# Reshaping an antibody interface against a Dyella CdiI protein

The starting design was an antibody Fv modelled against a CdiI immunity protein domain-containing protein from Dyella, with both variable domains touching the target.

Target sequence: MGRLDQFFGGYFHQDWSEDDSSWQAVVWRYRADGMGAEAGLVAEEIVQLINRNPDDDSLAAKLNQLGCFYWPGAKDLYRAWLFEVADALR

Starting design: VH: QVQLVQSGAEVAKPGTSVKLSCKASGYTFPNQYTQWVKQRPGQGLEWIGTIRLSDGKTGYAQKFQGKATLTADKSSKTVYMHLSSLASEDSAVYYCARSGFEGGGLRYYWGQGTSVTVSS VL: DIVMTQSHLSMSTSLGDPVSITCKASQDISNRLAWYQQKPGQSPRRLIYSASNRDIGVPDRFTGSGAGTDFTFTISSVQAEDLAVYYCQQHLQRPRTFGGGTKLEIK

Predicted structure:
Amino acid sequence: MGRLDQFFGGYFHQDWSEDDSSWQAVVWRYRADGMGAEAGLVAEEIVQLINRNPDDDSLAAKLNQLGCFYWPGAKDLYRAWLFEVADALR
Amino acid sequence: QVQLVQSGAEVAKPGTSVKLSCKASGYTFPNQYTQWVKQRPGQGLEWIGTIRLSDGKTGYAQKFQGKATLTADKSSKTVYMHLSSLASEDSAVYYCARSGFEGGGLRYYWGQGTSVTVSS
Amino acid sequence: DIVMTQSHLSMSTSLGDPVSITCKASQDISNRLAWYQQKPGQSPRRLIYSASNRDIGVPDRFTGSGAGTDFTFTISSVQAEDLAVYYCQQHLQRPRTFGGGTKLEIK
């Protein structure tokens, strides 16, 4: 199980919005849980994920495979959201 | 691989209580919830409530507030459901279920179910 | 509570034929719908989540579609082992309510 599985599957799970009021709050909790040393590596892997999935359908499918239940409102909004997440993890 | 092993069948008298258990083996995400589901004989599935193993945070369907109480033991990866003031309508199979990862993908796991029979 | 309605209690089909099972939500649930299969004497098994995503190991003949309030579960070519009751469940909000189930019978 890789870093992205632990990040998305562990923190953006089916009930994530019952625990946190925003995706920014989820990222803050990830870092507060002592994952700060991993955060930079997760950010790098997110950028690689974006680059390896150039179309929006394949990117959304990969996020679902990783267990991500965050929904930005449309599939073509995942790319911008992921860059914001990577920036927040740095 | 993840497995959910539930405690054995219960036969109980009306007005008493039972405590059912659901133990996870293999890797489980600490922040994810385990849900509990009721199924009466020949009937459909009914959502009872949910509990997070890491800190015991719960949510219940209103119908089951006061009837079911969920608790968790993080060290043993076990969640529990206490059913109080048992009546004939509590006779059912009770399932636990939760998400996990296996073989590089998302899977959803169900326990084998625990039969509770309330006899007069 | 969000009420989930499966309008058919049972459906009959022939081996190899397609079948579709419907589920309606009492309010907009976006794509937050799962489909479960329960074979006789067994625990439920999730097949589909978030309306259209198959769990790992679920055969391609099982598909899901829909959003909002109207959802469809389709088996493209029914097999003998598909004899089961199929339940929808919304996972938008708690309580995570189930539909009443649709029993698939094979002629």

All structures and binding outcomes described here were computed, and none was measured. Numbering runs sequentially along each chain rather than following an antibody scheme. Binder residues are marked VH or VL, and unmarked residues belong to the target.

The Fv covered three neighbouring areas. Near the target's N-terminus, VH Y27, VH F29 and VH F101 gathered around M1, with VH F29 also lying over G9 and G10. Along the polar stretch from H13 to D19, VH Y33 rested against H13, D15 and D19, while VH R52 and VH K57 formed salt bridges with D19, and VL R94 and VL R96 with D15. Finally, VH L106, VL Y49 and VL H91 surrounded the loop residue F69.

Each variant was built on the best design so far, called the baseline, and its replacements were kept only if it outperformed that design.

## 1. VH Q32→E

With VH Q32→E, predicted binding was unchanged. In CDR-H1, the glutamine had touched H13 and hydrogen-bonded to the G9 backbone. Glutamate, similar in shape but lacking the amide donor, kept only the H13 contact. The bond therefore seemed dispensable.

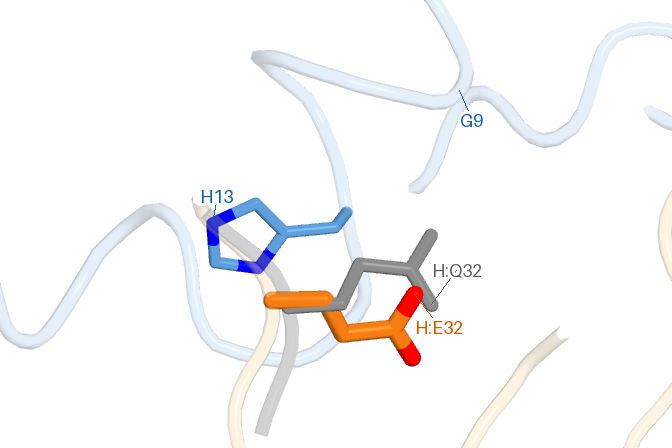
VH Q32→E beside target G9 and H13, with the old side chain in gray, the new one in orange and target residues in blue. Throughout, dashed lines are the polar contacts of just the one model drawn; the text goes by what most predictions agree on, which may be fewer bonds.

## 2. VH N31→S / VL R94→K

The variant VH N31→S / VL R94→K underperformed in silico. Serine in CDR-H1 preserved the backbone hydrogen bond to H13 and added a bond to the G10 backbone. In CDR-L3, lysine formed a salt bridge with E18 in place of arginine's bridge with D15. The contacts offered no clear explanation for the decline, and neither replacement was tested alone.

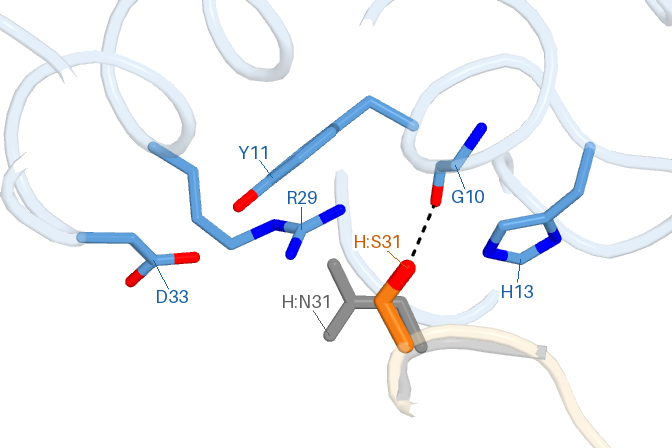
VH N31→S with target G10, Y11, H13, R29 and D33.

## 3. VH Y27→F / VH Y33→F / VL S50→F / VL R96→Y

Together, VH Y27→F / VH Y33→F / VL S50→F / VL R96→Y left predicted binding about the same. Without their hydroxyls, VH F27 lost steady contact with M1 and VH F33 lost its hold on D19. Meanwhile, VL F50 reached N64 and F69, and VL Y96 met D15 with a hydrogen bond instead of a salt bridge, also touching Q14. Gains and losses may have cancelled.

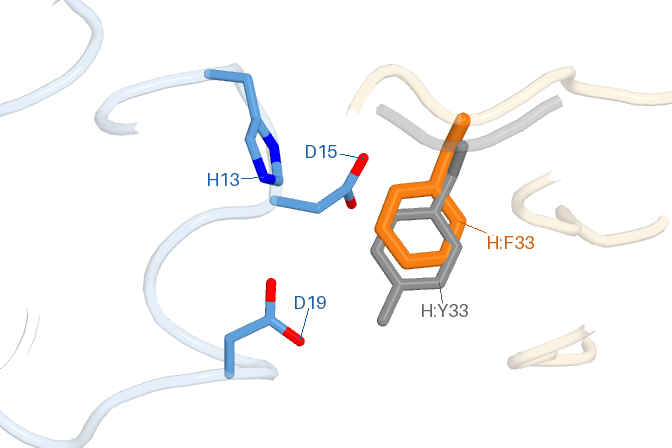
VH Y33→F with target H13, D15 and D19.

## 4. VH R52→N / VL Y49→S

The pair VH R52→N / VL Y49→S roughly matched the baseline in silico. Asparagine in CDR-H2 gave up a salt bridge with D19 but also removed a positive charge near R29, plausibly an even trade. In the VL framework, serine still touched F69 but lacked tyrosine's hydrogen bond to the N64 backbone.

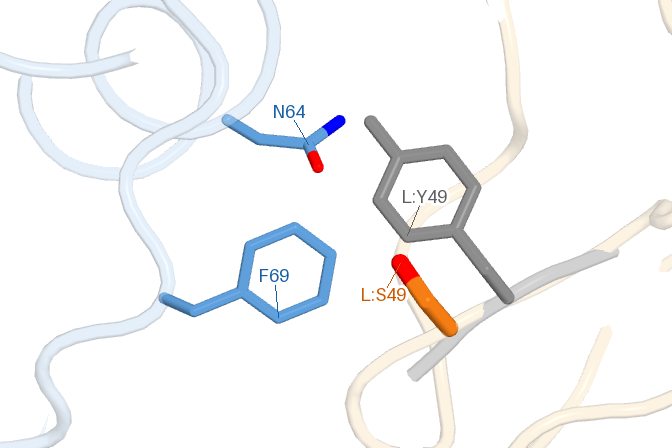
VL Y49→S beside target N64 and F69.

## 5. VH L106→V

VH L106→V made no appreciable difference to predicted binding. This CDR-H3 leucine had leaned on F69, whereas the shorter valine sat against G67. One small packing contact apparently substituted for another.

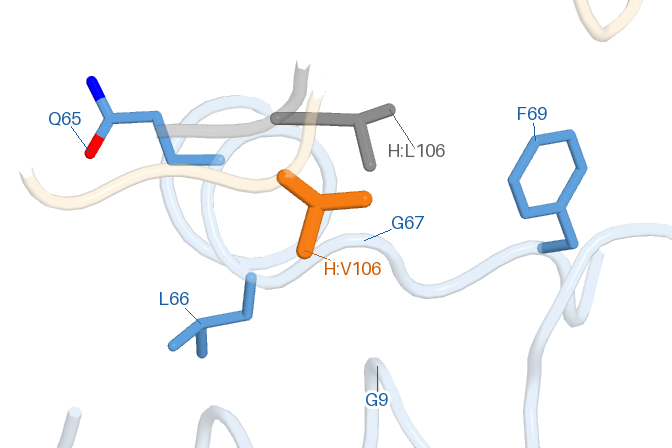
VH L106→V with target G9, Q65, L66, G67 and F69.

## 6. VH N31→D / VH Y33→D / VL R32→I / VL R96→Q

With VH N31→D / VH Y33→D / VL R32→I / VL R96→Q, the modelled interface deteriorated severely. The Fv could no longer be placed reliably, so new contacts could not be read. The replacements removed the ring lying against H13, D15 and D19, along with a salt bridge to D15. Adding two acids and removing two arginines probably also made the binder a poor electrostatic match for this acidic surface.

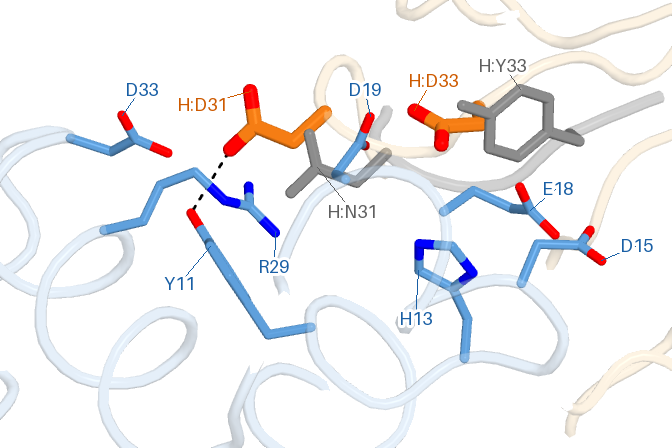
VH N31→D / VH Y33→D with target residues including H13, D15, E18 and D19.

## 7. VH L106→P / VL R94→Q

Predicted binding held steady with VH L106→P / VL R94→Q. Proline maintained leucine's contact with F69, and glutamine exchanged the D15 salt bridge for a hydrogen bond to E18. This suggested that VL position 94 did not need a positive charge.

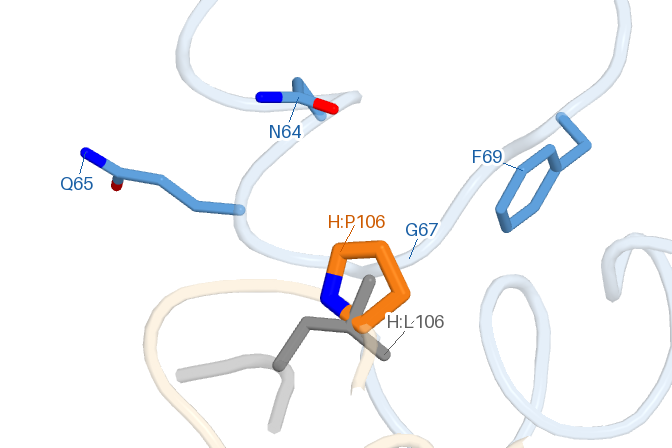
VH L106→P with target N64, Q65, G67 and F69.

## 8. VH S99→N

VH S99→N was predicted to improve binding, and the variant became the baseline. The CDR-H3 serine had made no consistent target contact, but the longer asparagine hydrogen-bonded to Q14. VH N31 also gained a bond to the G10 backbone. The amide probably helped by reaching a polar partner that serine could not.

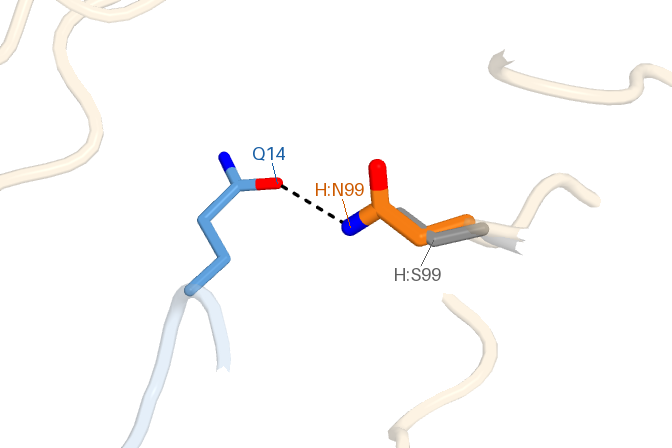
VH S99→N beside target Q14.

## 9. VH L106→Q / VH Y108→S / VL R94→Y / VL R96→E

Predicted binding was sharply reduced by VH L106→Q / VH Y108→S / VL R94→Y / VL R96→E. In the baseline, VL R96 of CDR-L3 bridged both D15 and E18. Glutamate instead put a negative charge beside D15, the likeliest cause of the decline, though it was not isolated. The other changes looked milder: VH Q106 kept F69 but lost G67, VH S108 gave up a marginal contact with Q14, and VL Y94 lay against D15 as well as E18.

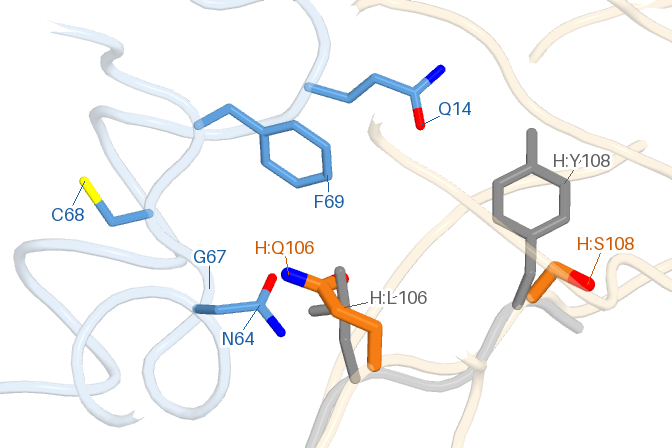
VH L106→Q / VH Y108→S with target Q14, N64, G67, C68 and F69.

## 10. VH N31→A / VH F101→T / VH G105→S / VL Q93→K

The combination VH N31→A / VH F101→T / VH G105→S / VL Q93→K was predicted to impair binding. Alanine lost the hydrogen bonds to G10 and H13. In CDR-H3, the phenylalanine had covered G9, L66 and G67, whereas threonine only grazed M1 and D5. VH S105 gained a hydrogen bond to Q65, and VL position 93 remained peripheral. The added bonding apparently could not offset the losses.

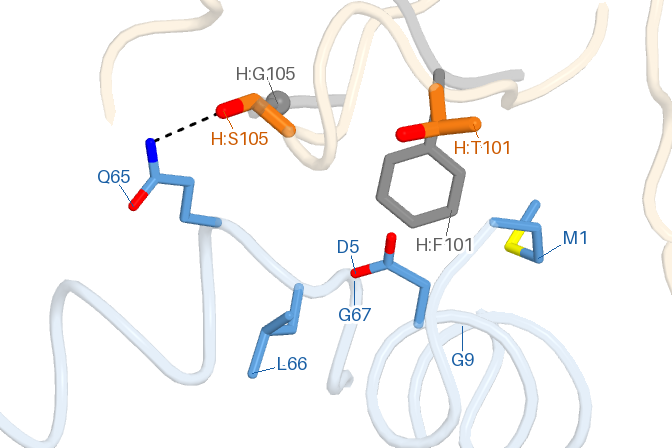
VH F101→T / VH G105→S with target M1, D5, G9, Q65, L66 and G67.

## 11. VH F29→R / VL Y49→E

VH F29→R / VL Y49→E underperformed by a wide margin in silico. The CDR-H1 phenylalanine had spanned M1, D5, G9 and G10, of which arginine retained only G9. Glycines leave backbone exposed, a surface that probably suited a flat ring better than a flexible, charged chain. VL E49 still touched F69 but lost the bond to the N64 backbone, so either replacement could have contributed.

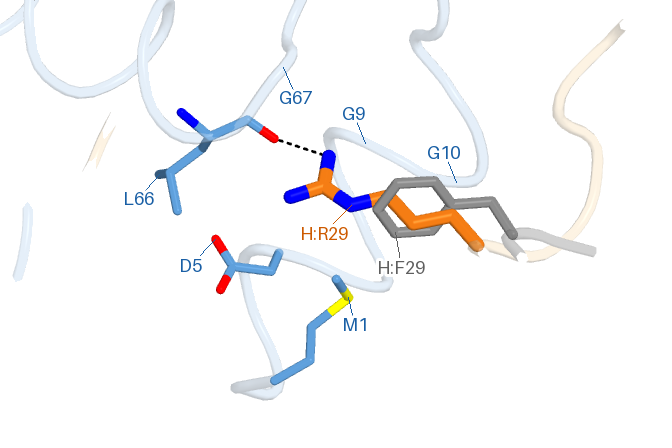
VH F29→R with target M1, D5, G9, G10, L66 and G67.

## 12. VL Y49→N / VL R96→K

The modelled interface improved with VL Y49→N / VL R96→K, and both replacements entered the baseline. Asparagine stayed against F69 and hydrogen-bonded to N64, whose backbone the tyrosine had engaged, while VL N53 lost its own bond to N64. Lysine kept the salt bridge to D15 but not the one to E18. These contacts did not readily explain the gain.

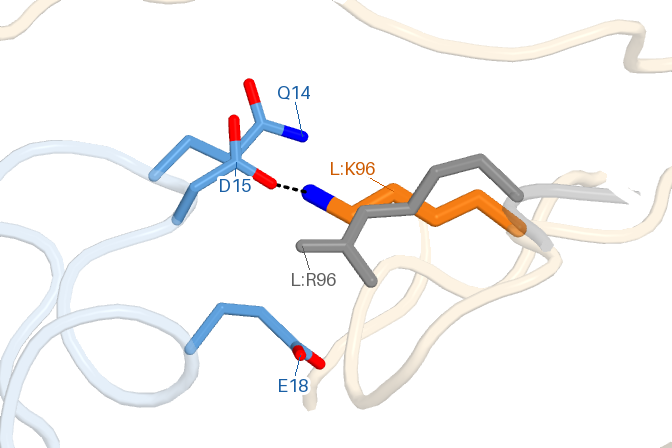
VL R96→K with target Q14, D15 and E18.

## 13. VH N31→R / VH Q32→S / VL R32→K / VL L92→K

The variant VH N31→R / VH Q32→S / VL R32→K / VL L92→K outperformed the baseline in silico, and all four replacements were carried forward. Where asparagine had bonded to the G10 backbone, VH R31 extended along Y11 and R29, formed a salt bridge with D33 and made a backbone hydrogen bond to H13. That reach may have outweighed its proximity to the positive R29.

VH S32 lost the bond to G9, VL K32 preserved a bond to the F69 backbone, and VL K92 hardly met the target. Elsewhere, VL R94 and VL K96 gained salt bridges to E18, while VH N99 lost its bond to Q14. The arginine was thus a plausible contributor, but could not be credited alone.

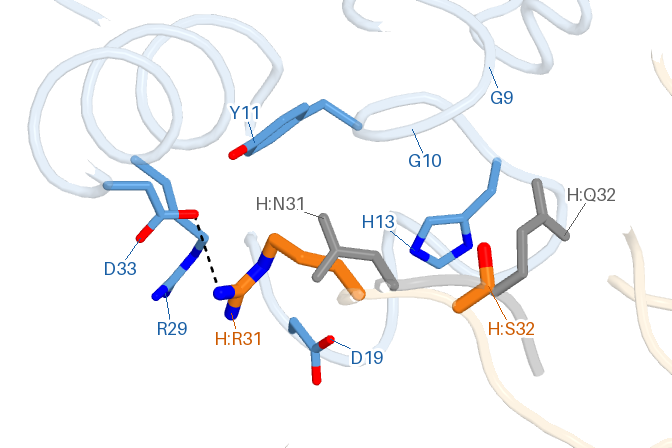
VH N31→R / VH Q32→S with target residues including G9, Y11, H13, R29 and D33.

## 14. VL R54→K

After VL R54→K, predicted binding was essentially unchanged. The CDR-L2 arginine had only brushed N64, and lysine made a backbone hydrogen bond to it. An extra bond at this edge of the interface seemed to count for little.

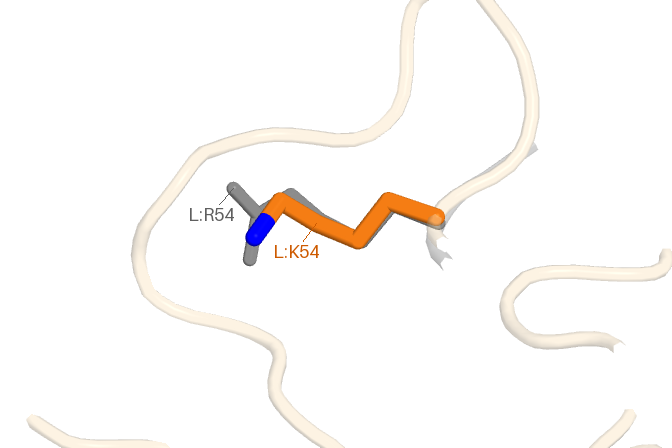
VL R54→K, with no target residue near enough to be drawn.

## 15. VL R94→T

VL R94→T performed on a par with the baseline in silico and was not kept. Threonine replaced the salt bridge to E18 with a hydrogen bond, while VH Y33 and VH K57 picked up contacts with the same residue. As with glutamine earlier, a neutral polar side chain appeared sufficient.

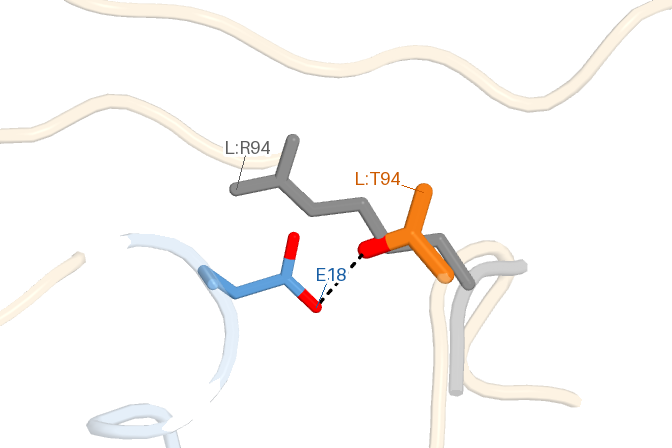
VL R94→T beside target E18.

## The resulting design and what the target favored

The best design was variant 13, which far outperformed the start in silico. It carried VH N31→R / VH Q32→S / VH S99→N / VL R32→K / VL Y49→N / VL L92→K / VL R96→K.

Final design: VH: QVQLVQSGAEVAKPGTSVKLSCKASGYTFPRSYTQWVKQRPGQGLEWIGTIRLSDGKTGYAQKFQGKATLTADKSSKTVYMHLSSLASEDSAVYYCARNGFEGGGLRYYWGQGTSVTVSS VL: DIVMTQSHLSMSTSLGDPVSITCKASQDISNKLAWYQQKPGQSPRRLINSASNRDIGVPDRFTGSGAGTDFTFTISSVQAEDLAVYYCQQHKQRPKTFGGGTKLEIK

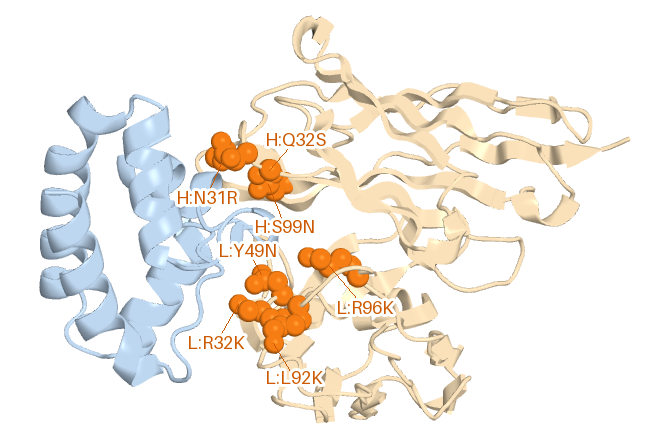
The whole final complex, with the target in pale blue, the binder in pale orange and side chains that differ from the start as orange spheres.

The predictions favored positive side chains facing the target's acids: VL K96 at D15 and E18, VH R52 and VH K57 at D19, and the long VH R31 at D33. Not every bridge was needed, since variants with asparagine at VH 52, glutamine or threonine at VL 94, or tyrosine at VL 96 held level.

They also favored keeping aromatic rings at VH 29 over M1, G9 and G10, at VH 33 against H13 and D15, and at VH 101 near the N-terminus, although that evidence came from combined replacements. Asparagine suited VL 49 beside F69. At VH 99 it gave the only gain traced to a single replacement, even though its Q14 bond did not persist. VH 106 accepted leucine, valine or proline.

The main things to avoid, by these predictions, were removing those rings and placing acids opposite the stretch from D15 to D19. An acid was tolerated at VH 32, but every large predicted loss combined a new acid with the removal of an aromatic side chain.